Interviewer: The target is the mRNA interferase RelE/StbE from Pasteurellaceae: MTYSLVLSSTFTKMFKRIDIRQGERILAFLLDNIDGCEDPRAHGKQLKGELRDKWSYRIGDYRVLASIDDGVVTVTATEVDHRKQVYKRR

The starting nanobody, numbered sequentially along its chain, is: QVQLQESGGGLVQAGGSLRLSCAASGSISRKIIFGWYRQAPGKQRELVAVIARSLTNYADSVKGRFTISRDNAKNTVYLQMDSLRPEDTAVYYCNAIVLGRYAEYYWGQGTQVTVSS

Modelled complex:
């Protein structure tokens, strides 16, 4: 069973603001490791607290937040941003 | 293997427009990231636009002026360049990154874009 990658409109808008070299690395990660993968959870970490239904993937100084839906076998990338110091403390 | 053939370069006055094309052929059913790079004399080659799936991104120096697009039926990637400036003068290269066990990089021959004042 392999998961399909879906990109939300929010992710797409945020992605356009990222430096192009880092954006290329993020694209390569998502396409190579997440789209078509058998275990999307192996590549990331579950977030805590109010975001516990989300998973996080780290690419350099950036992270991608995603929802994993096992029922429709889909990983939806919902956000991407520069890693913030406050998230590391939580 | 992927072969890339560029066209559309030339001489244009500042403020003008050009549309570059990159025809891709070969084994393109794999996961691929397409991009446009440019290299001005005495400068390092720089990535100016990238496209994969529905996502696009641009170097800050060209945002709002350049648009990358792909026609899947023709396997052709385009770079629409508007509001051209003399500093856009460079050789423009089409690039493809084929993802898999190892990333494979493919390049076109380059096309010269010269923007005169």
């Amino acid at each position: 069973m392999t998961y399909s990658l879906v990109l939300s409109s929010t992710f797409t808008k945020m992605f356009k603001r990222i430096d192009i070299r880092q954006g290329e690395r993020i694209l390569a990660f998502l396409l190579d490791n997440i789209d078509g993968c058998e275990d999307p959870r192996a590549h990331g970490k579950q977030l805590k607290g109010e975001l516990r239904d989300k998973w996080s993937y780290r690419i350099g100084d950036y992270r991608v937040l995603a929802s994993i839906d096992d029922g429709v076998v889909t990983v939806t990338a919902t956000e991407v941003d520069h890693r913030k110091q406050v998230y590391k403390r939580r | 293997q992927v072969q890339l053939q560029e066209s559309g370069g030339g001489l244009v006055q500042a403020g003008g427009s050009l549309r570059l094309s990159c025809a891709a052929s070969g084994s393109i059913s794999r996961k691929i990231i397409f991009g446009w790079y440019r290299q001005a004399p005495g400068k390092q080659r720089e990535l100016v636009a990238v496209i994969a799936r529905s996502l696009t991104n641009y170097a800050d120096s060209v945002k709002g002026r350049f648009t990358i697009s792909r026609d899947n039926a023709k396997n052709t990637v385009y770079l629409q360049m508007d509001s051209l400036r003399p500093e856009d003068t460079a050789v423009y290269y089409c690039n493809a990154i084929v993802l898999g066990r190892y990333a494979e990089y493919y390049w076109g021959q380059g096309t010269q874009v010269t923007v005169s004042s």

Designer: The structures and binding effects here may be plausible, but all are computed rather than measured.

Interviewer: What does Y105→R do in the binder's CDR3?

Designer: The variant ranks about level with the parent sequence. Y105 has no lasting contact with the target, whereas arginine forms a salt bridge with the target's E24. An exposed charge pair may gain little over leaving both partners in water. Y105 stays.

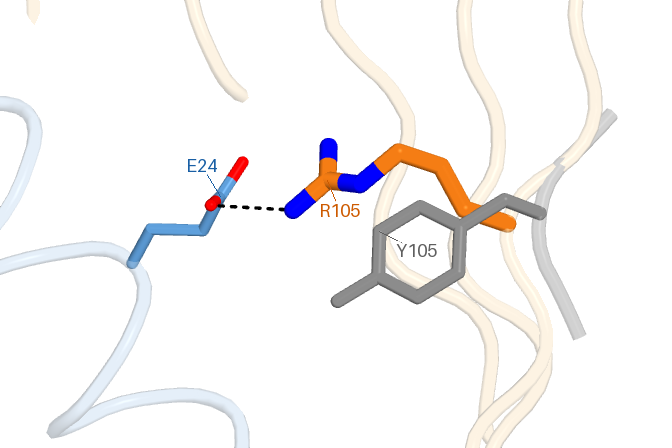
Y105→R beside the target's E24, with the old side chain in gray, the new one in orange and target residues in blue. These views use one predicted model apiece and draw its polar contacts as dashes; a bond that most other predictions lack is treated as absent in the text.

Interviewer: And A52→L, in CDR2?

Designer: It ranks far lower. A52 rests against L27 on a target helix, and with leucine the model cannot place the binder reliably. Crowding in this sequence is a possibility, but there are no trustworthy contacts to check that against.

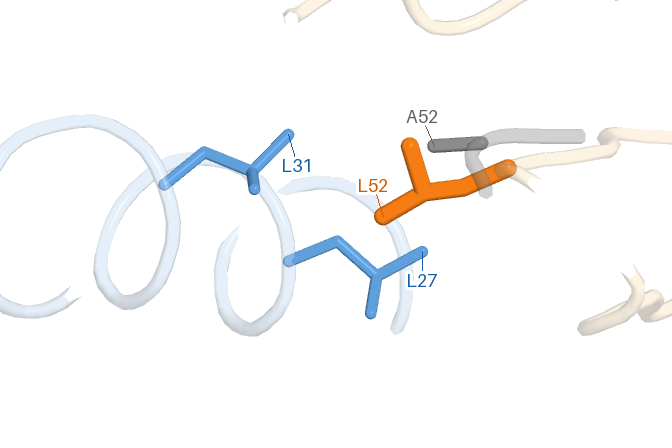
A52→L with the target's L27 and L31.

Interviewer: How about R30→S in CDR1?

Designer: Predicted binding is essentially unchanged. Neither side chain engages the target consistently in these models. The binder's N57 loses its packing against the target's F15, at no apparent cost, and the parent sequence keeps R30.

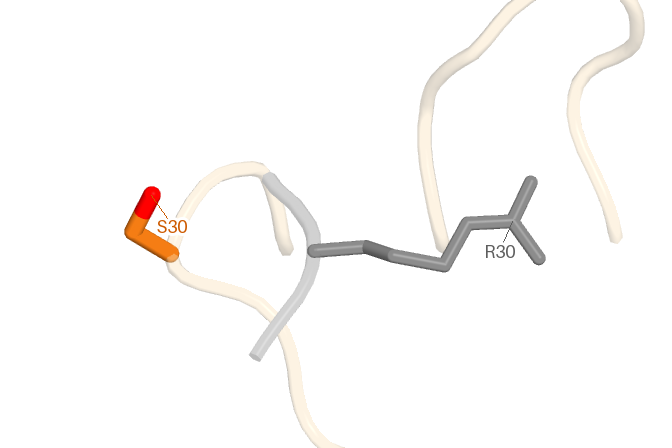
R30→S, with the old binder laid onto the new pose and no target residue near enough to draw.

Interviewer: What happens with L99→N in CDR3?

Designer: That is predicted to diminish binding. Leucine covers A28 and L31, a nonpolar patch on the target helix, while asparagine only grazes D32. A small polar amide is probably a poor cover for that surface.

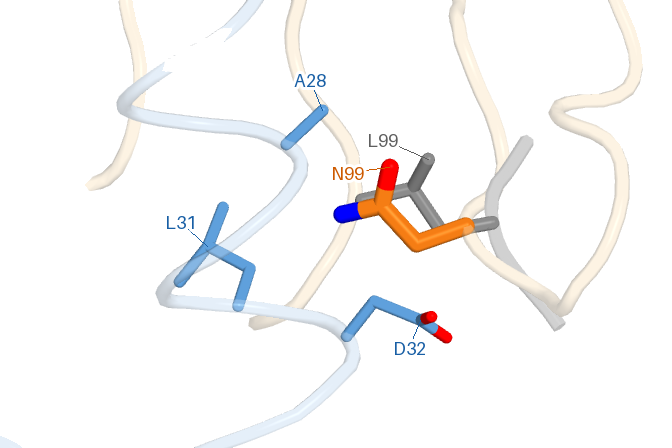
L99→N with the target's A28, L31 and D32.

Interviewer: What about I33→W in CDR1?

Designer: The variant is expected to be a much weaker binder. Isoleucine sits against the target's L27 and A28, and tryptophan leaves the binding mode uncertain. I infer that its large, rigid ring does not fit so close to the helix.

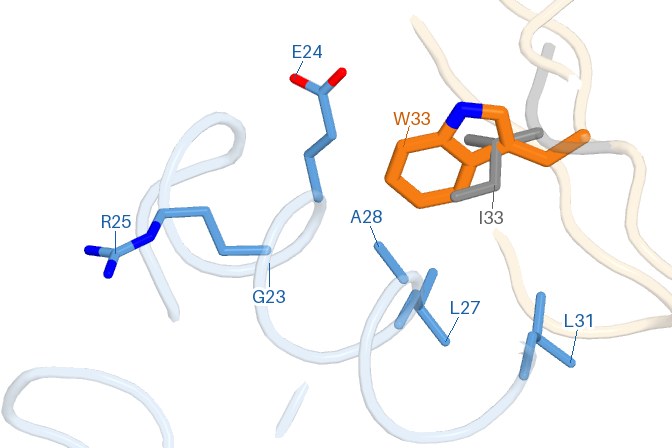
I33→W with the target's G23, E24, R25, L27, A28 and L31.

Interviewer: How does R53→K fare in CDR2?

Designer: There is little change in rank. Arginine hydrogen-bonds to the backbone of the target's L5, in a strand, leans on L31 and pairs with the loop residue D35. Lysine trades the hydrogen bond and the L31 contact for packing against L5, but keeps the salt bridge. The positive charge may be what counts. R53 is retained.

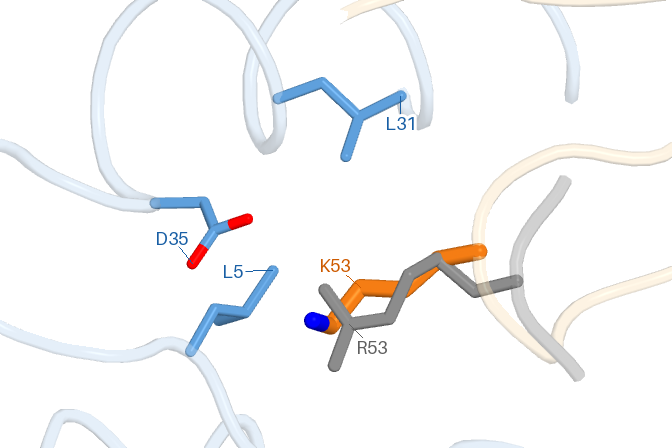
R53→K with the target's L5, L31 and D35.

Interviewer: And the pair A52→L + A103→I?

Designer: Together they rank far below the parent sequence. L52 reaches the target's L31 as well as L27, while the binder's R53 loses L31. Position 103, in CDR3, makes no persistent contact as either residue. These contacts hardly explain so large a drop, though it echoes A52→L alone.

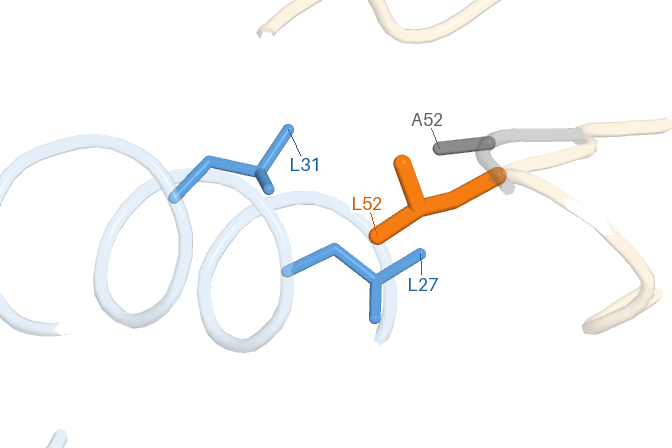
A52→L, from the variant that also carries A103→I, with the target's L27 and L31.

Interviewer: What does A52→G give?

Designer: It is predicted to diminish binding sharply, and no dependable pose emerges. Glycine removes the methyl group that meets the target's L27 and makes the backbone more flexible. Either could unsettle CDR2, so the parent sequence still has alanine.

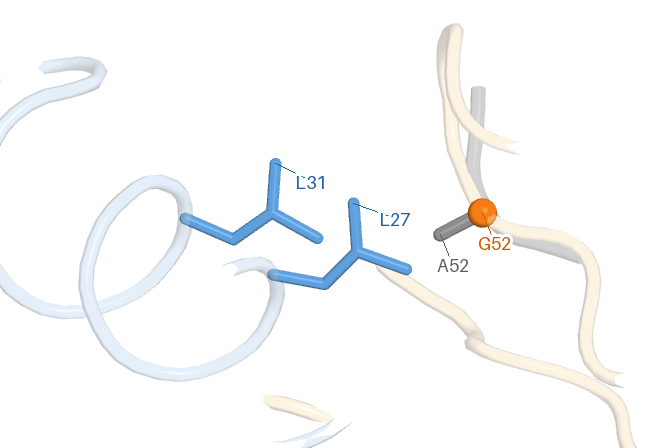
A52→G, with the variant laid onto the earlier design's pose and the target's L27 and L31 drawn.

Interviewer: How about L55→E, also in CDR2?

Designer: This variant ranks much lower. Leucine nestles among the target's L7, F11, T12, F15 and L27, a largely hydrophobic pocket between strand and helices. Glutamate keeps only L7 and L27. Burying a carboxylate without a positive partner is costly, which probably adds to the lost packing.

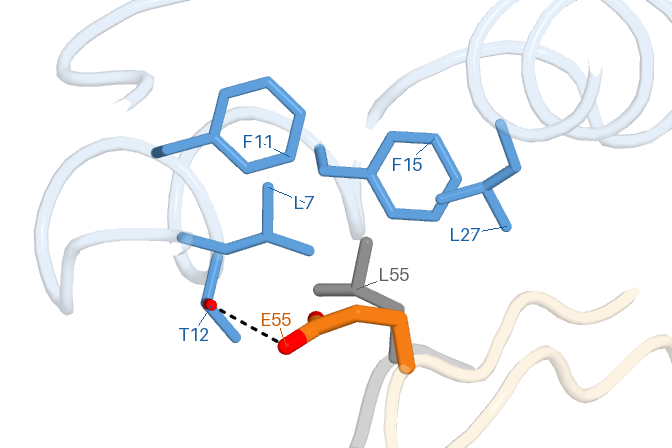
L55→E with the target's L7, F11, T12, F15 and L27.

Interviewer: What comes of A52→L + L99→I?

Designer: The combination is predicted to boost binding, and it becomes the parent sequence. L52 extends from the target's L27 to L31, and I99 adds D32 to the existing A28 and L31 contacts. Elsewhere, the binder's I33 picks up L31, T56 hydrogen-bonds to the target's K16, and N57 settles against K16. In exchange, R53 lets go of L31, L55 of T12, and N57 of I20.

Since A52→L ranks far lower alone, its effect evidently depends on the residue at 99. Perhaps branched isoleucine lets the loops sit differently around L31 and accommodate the leucine. No variant tests L99→I by itself, so the gain belongs to the pair.

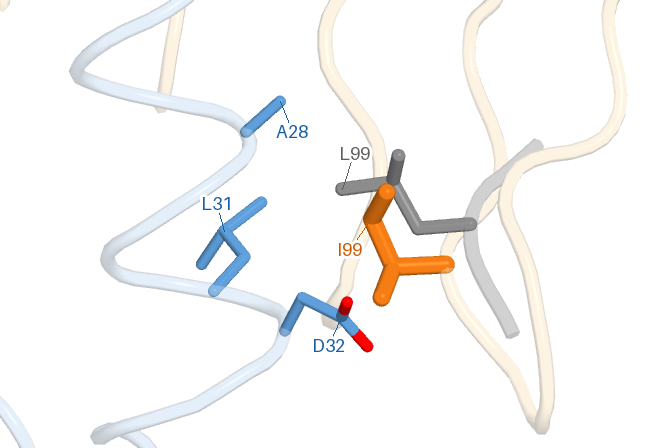
L99→I, from the variant that also carries A52→L, with the target's A28, L31 and D32.

Interviewer: From that parent sequence, what does I99→Y do?

Designer: We would expect a weaker binder. Tyrosine still covers the target's A28 and L31 but misses D32. The binder's N57 regains I20, yet I33 loses A28, framework L47 loses a contact with E24, and T56 no longer bonds to K16. The ring may nudge the whole binder out of position. I99 stays.

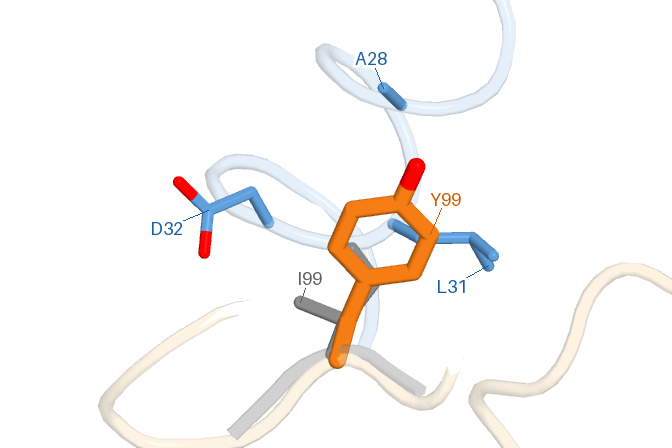
I99→Y with the target's A28, L31 and D32.

Interviewer: And R53→Y?

Designer: Its rank falls steeply. Tyrosine can hydrogen-bond to the target's D35, but the salt bridge and the bond to L5's backbone disappear. The binder's T56 also loses its bond to K16, although L55 recovers T12. Given that lysine is tolerated in the earlier background, the missing charge is a likely cause.

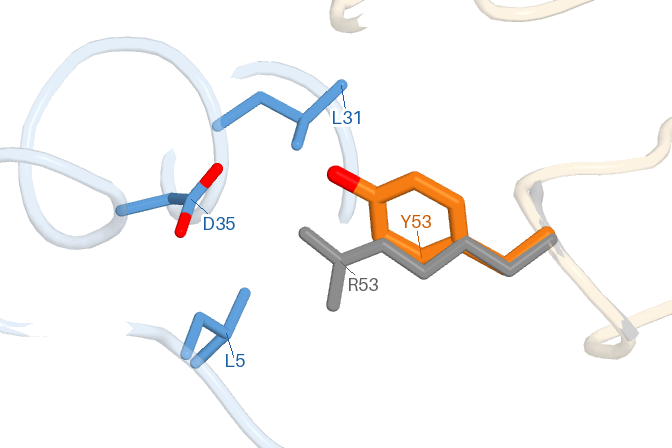
R53→Y with the target's L5, L31 and D35.

Interviewer: What about A103→I on its own?

Designer: It ranks higher and is carried forward. Alanine has no regular contact with the target, and isoleucine just brushes D32, too little to explain the gain. It might help shape CDR3, but that is conjecture. The result also suggests that A52→L is the main liability in their earlier pairing.

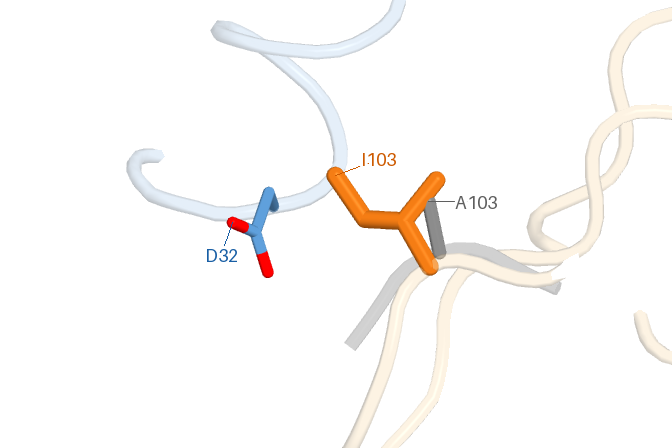
A103→I with the target's D32.

Interviewer: How does V50→I + I99→N turn out?

Designer: The pair is predicted to diminish binding. In CDR2, I50 adds the target's F15 and E24 to valine's contact with I20. N99 touches L31 and hydrogen-bonds to its backbone, but gives up A28 and D32, while the binder's K31 loses its own bond to that backbone. Asparagine is the likelier culprit, given L99→N, though V50→I is not tested separately. Neither mutation is kept.

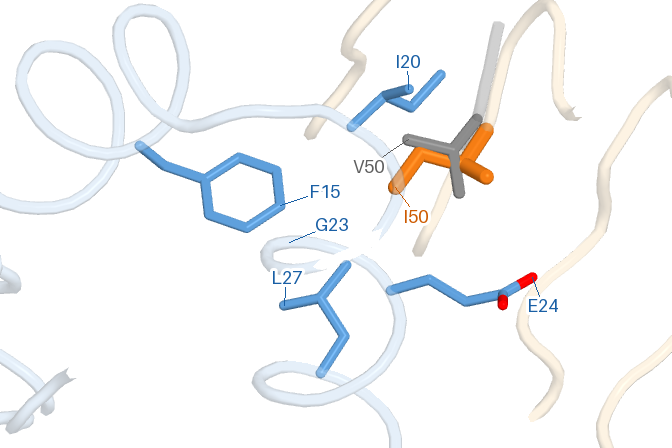
V50→I, from the variant that also carries I99→N, with the target's F15, I20, G23, E24 and L27.

Interviewer: What is the effect of S54→D in CDR2?

Designer: The variant ranks lower. Neither serine nor aspartate holds a contact with the target, so the interface offers no direct explanation. A negative charge beside the binder's R53 could conceivably compete with the target's D35 or alter the loop.

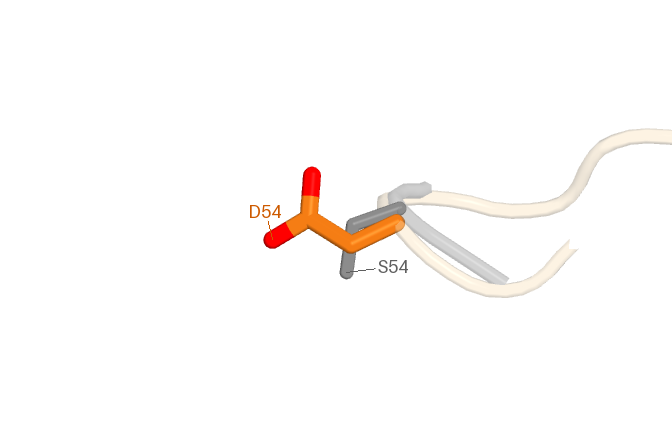
S54→D, with no target residue near enough to draw.

Interviewer: And the reversion L52→A?

Designer: That is expected to be a weaker binder. Leucine lies across the target's L27 and L31, whereas alanine scarcely reaches L27. The binder's L55 also loses F11, and T56 loses its hydrogen bonding to K16. With I99 and I103 present, leucine appears to fill useful space and steady the rest of CDR2, so it remains.

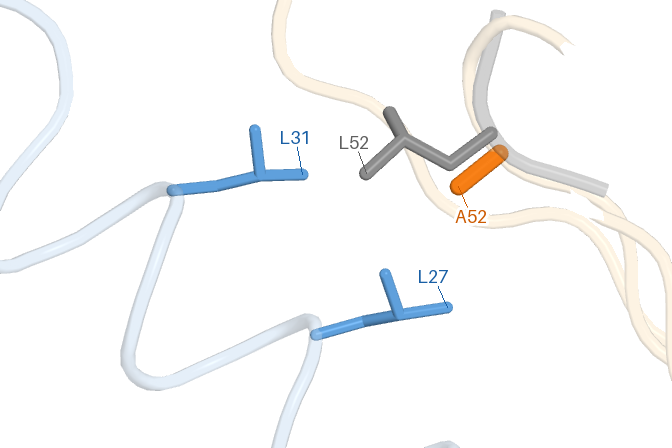
L52→A with the target's L27 and L31.

Interviewer: What does L55→V do?

Designer: It is predicted to boost binding and joins the parent sequence. Valine keeps the target's L7, F11 and F15, gains T12 and gives up L27. Meanwhile the binder's L52, which already covers L27, now reaches L7. The shorter side chain probably keeps the pocket nonpolar while letting these two binder residues share it more comfortably.

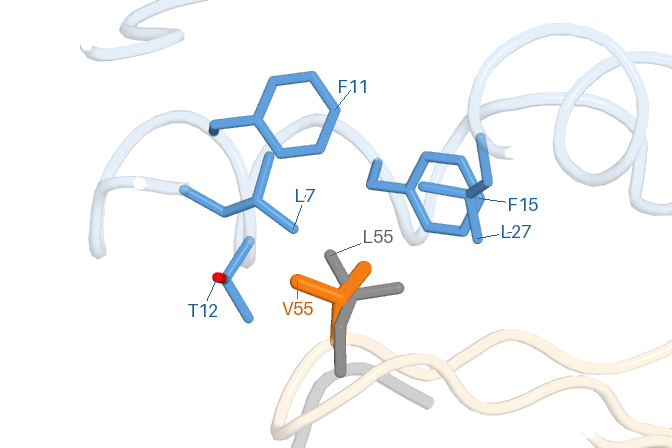
L55→V with the target's L7, F11, T12, F15 and L27.

Interviewer: How about T56→R, next door in CDR2?

Designer: It ranks far lower. Threonine hydrogen-bonds to the target's K16, while arginine only skims F15 and K16. Losing the bond and bringing a long, positive side chain near a lysine could both contribute. T56 stays.

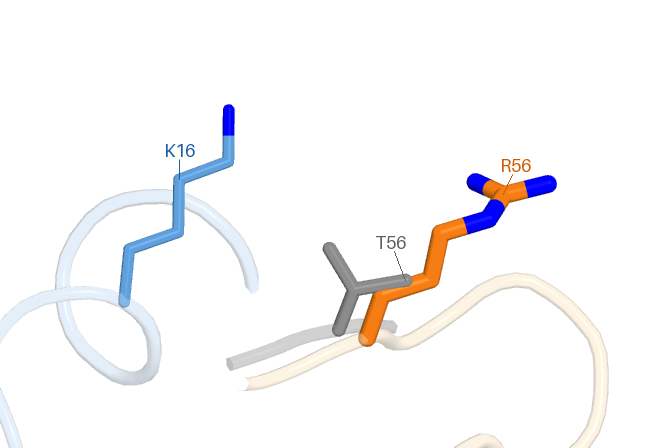
T56→R with the target's K16.

Interviewer: Which design is best overall?

Designer: The one carrying A52→L + L55→V + L99→I + A103→I. It ranks far higher than the start, and its interface is predicted with confidence. Its sequence is: QVQLQESGGGLVQAGGSLRLSCAASGSISRKIIFGWYRQAPGKQRELVAVILRSVTNYADSVKGRFTISRDNAKNTVYLQMDSLRPEDTAVYYCNAIVIGRYIEYYWGQGTQVTVSS

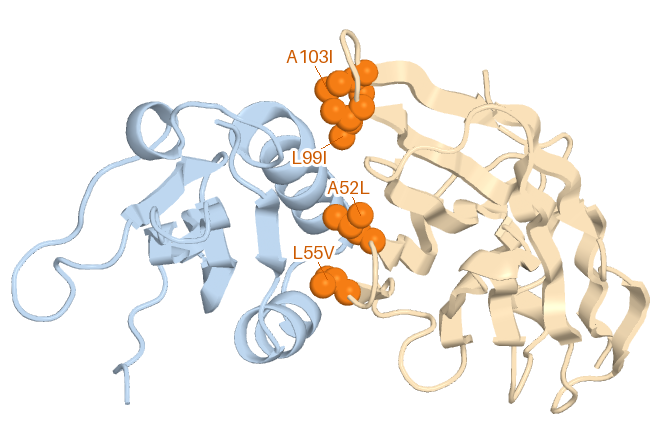
The whole final complex, with the target in pale blue, the binder in pale orange and the side chains that differ from the start as orange spheres.

Interviewer: So what does this target want from a binder?

Designer: The predictions favor well-fitted aliphatic side chains over its hydrophobic face. The binder's V55 occupies the pocket formed by L7, F11, T12 and F15, and L52 spans L7, L27 and L31. I33 and I99 cover the helix around A28 and L31, while L47 and V50 meet I20. Size depends on the neighbors: leucine at 52 is favored only in designs that also have isoleucine at 99. Isoleucine at 103 is preferred too, for unclear reasons.

Around that core, the models favor a positive residue at 53 facing the target's D35, and threonine at 56 bonding to K16. The binder's K31, N57 and K63 hydrogen-bond to the target's backbone. In the final model, R30 also pairs with D35 and framework Y37 bonds to E24, though the variants do not establish what these contacts are worth.

The predictions disfavor large rings at binder positions 33, 53 and 99, glycine at 52, acidic residues at 54 and 55, asparagine at 99 and arginine at 56. An added salt bridge at 105 brings no clear predicted benefit. What they reward most clearly is a set of nonpolar side chains that fit the target and one another.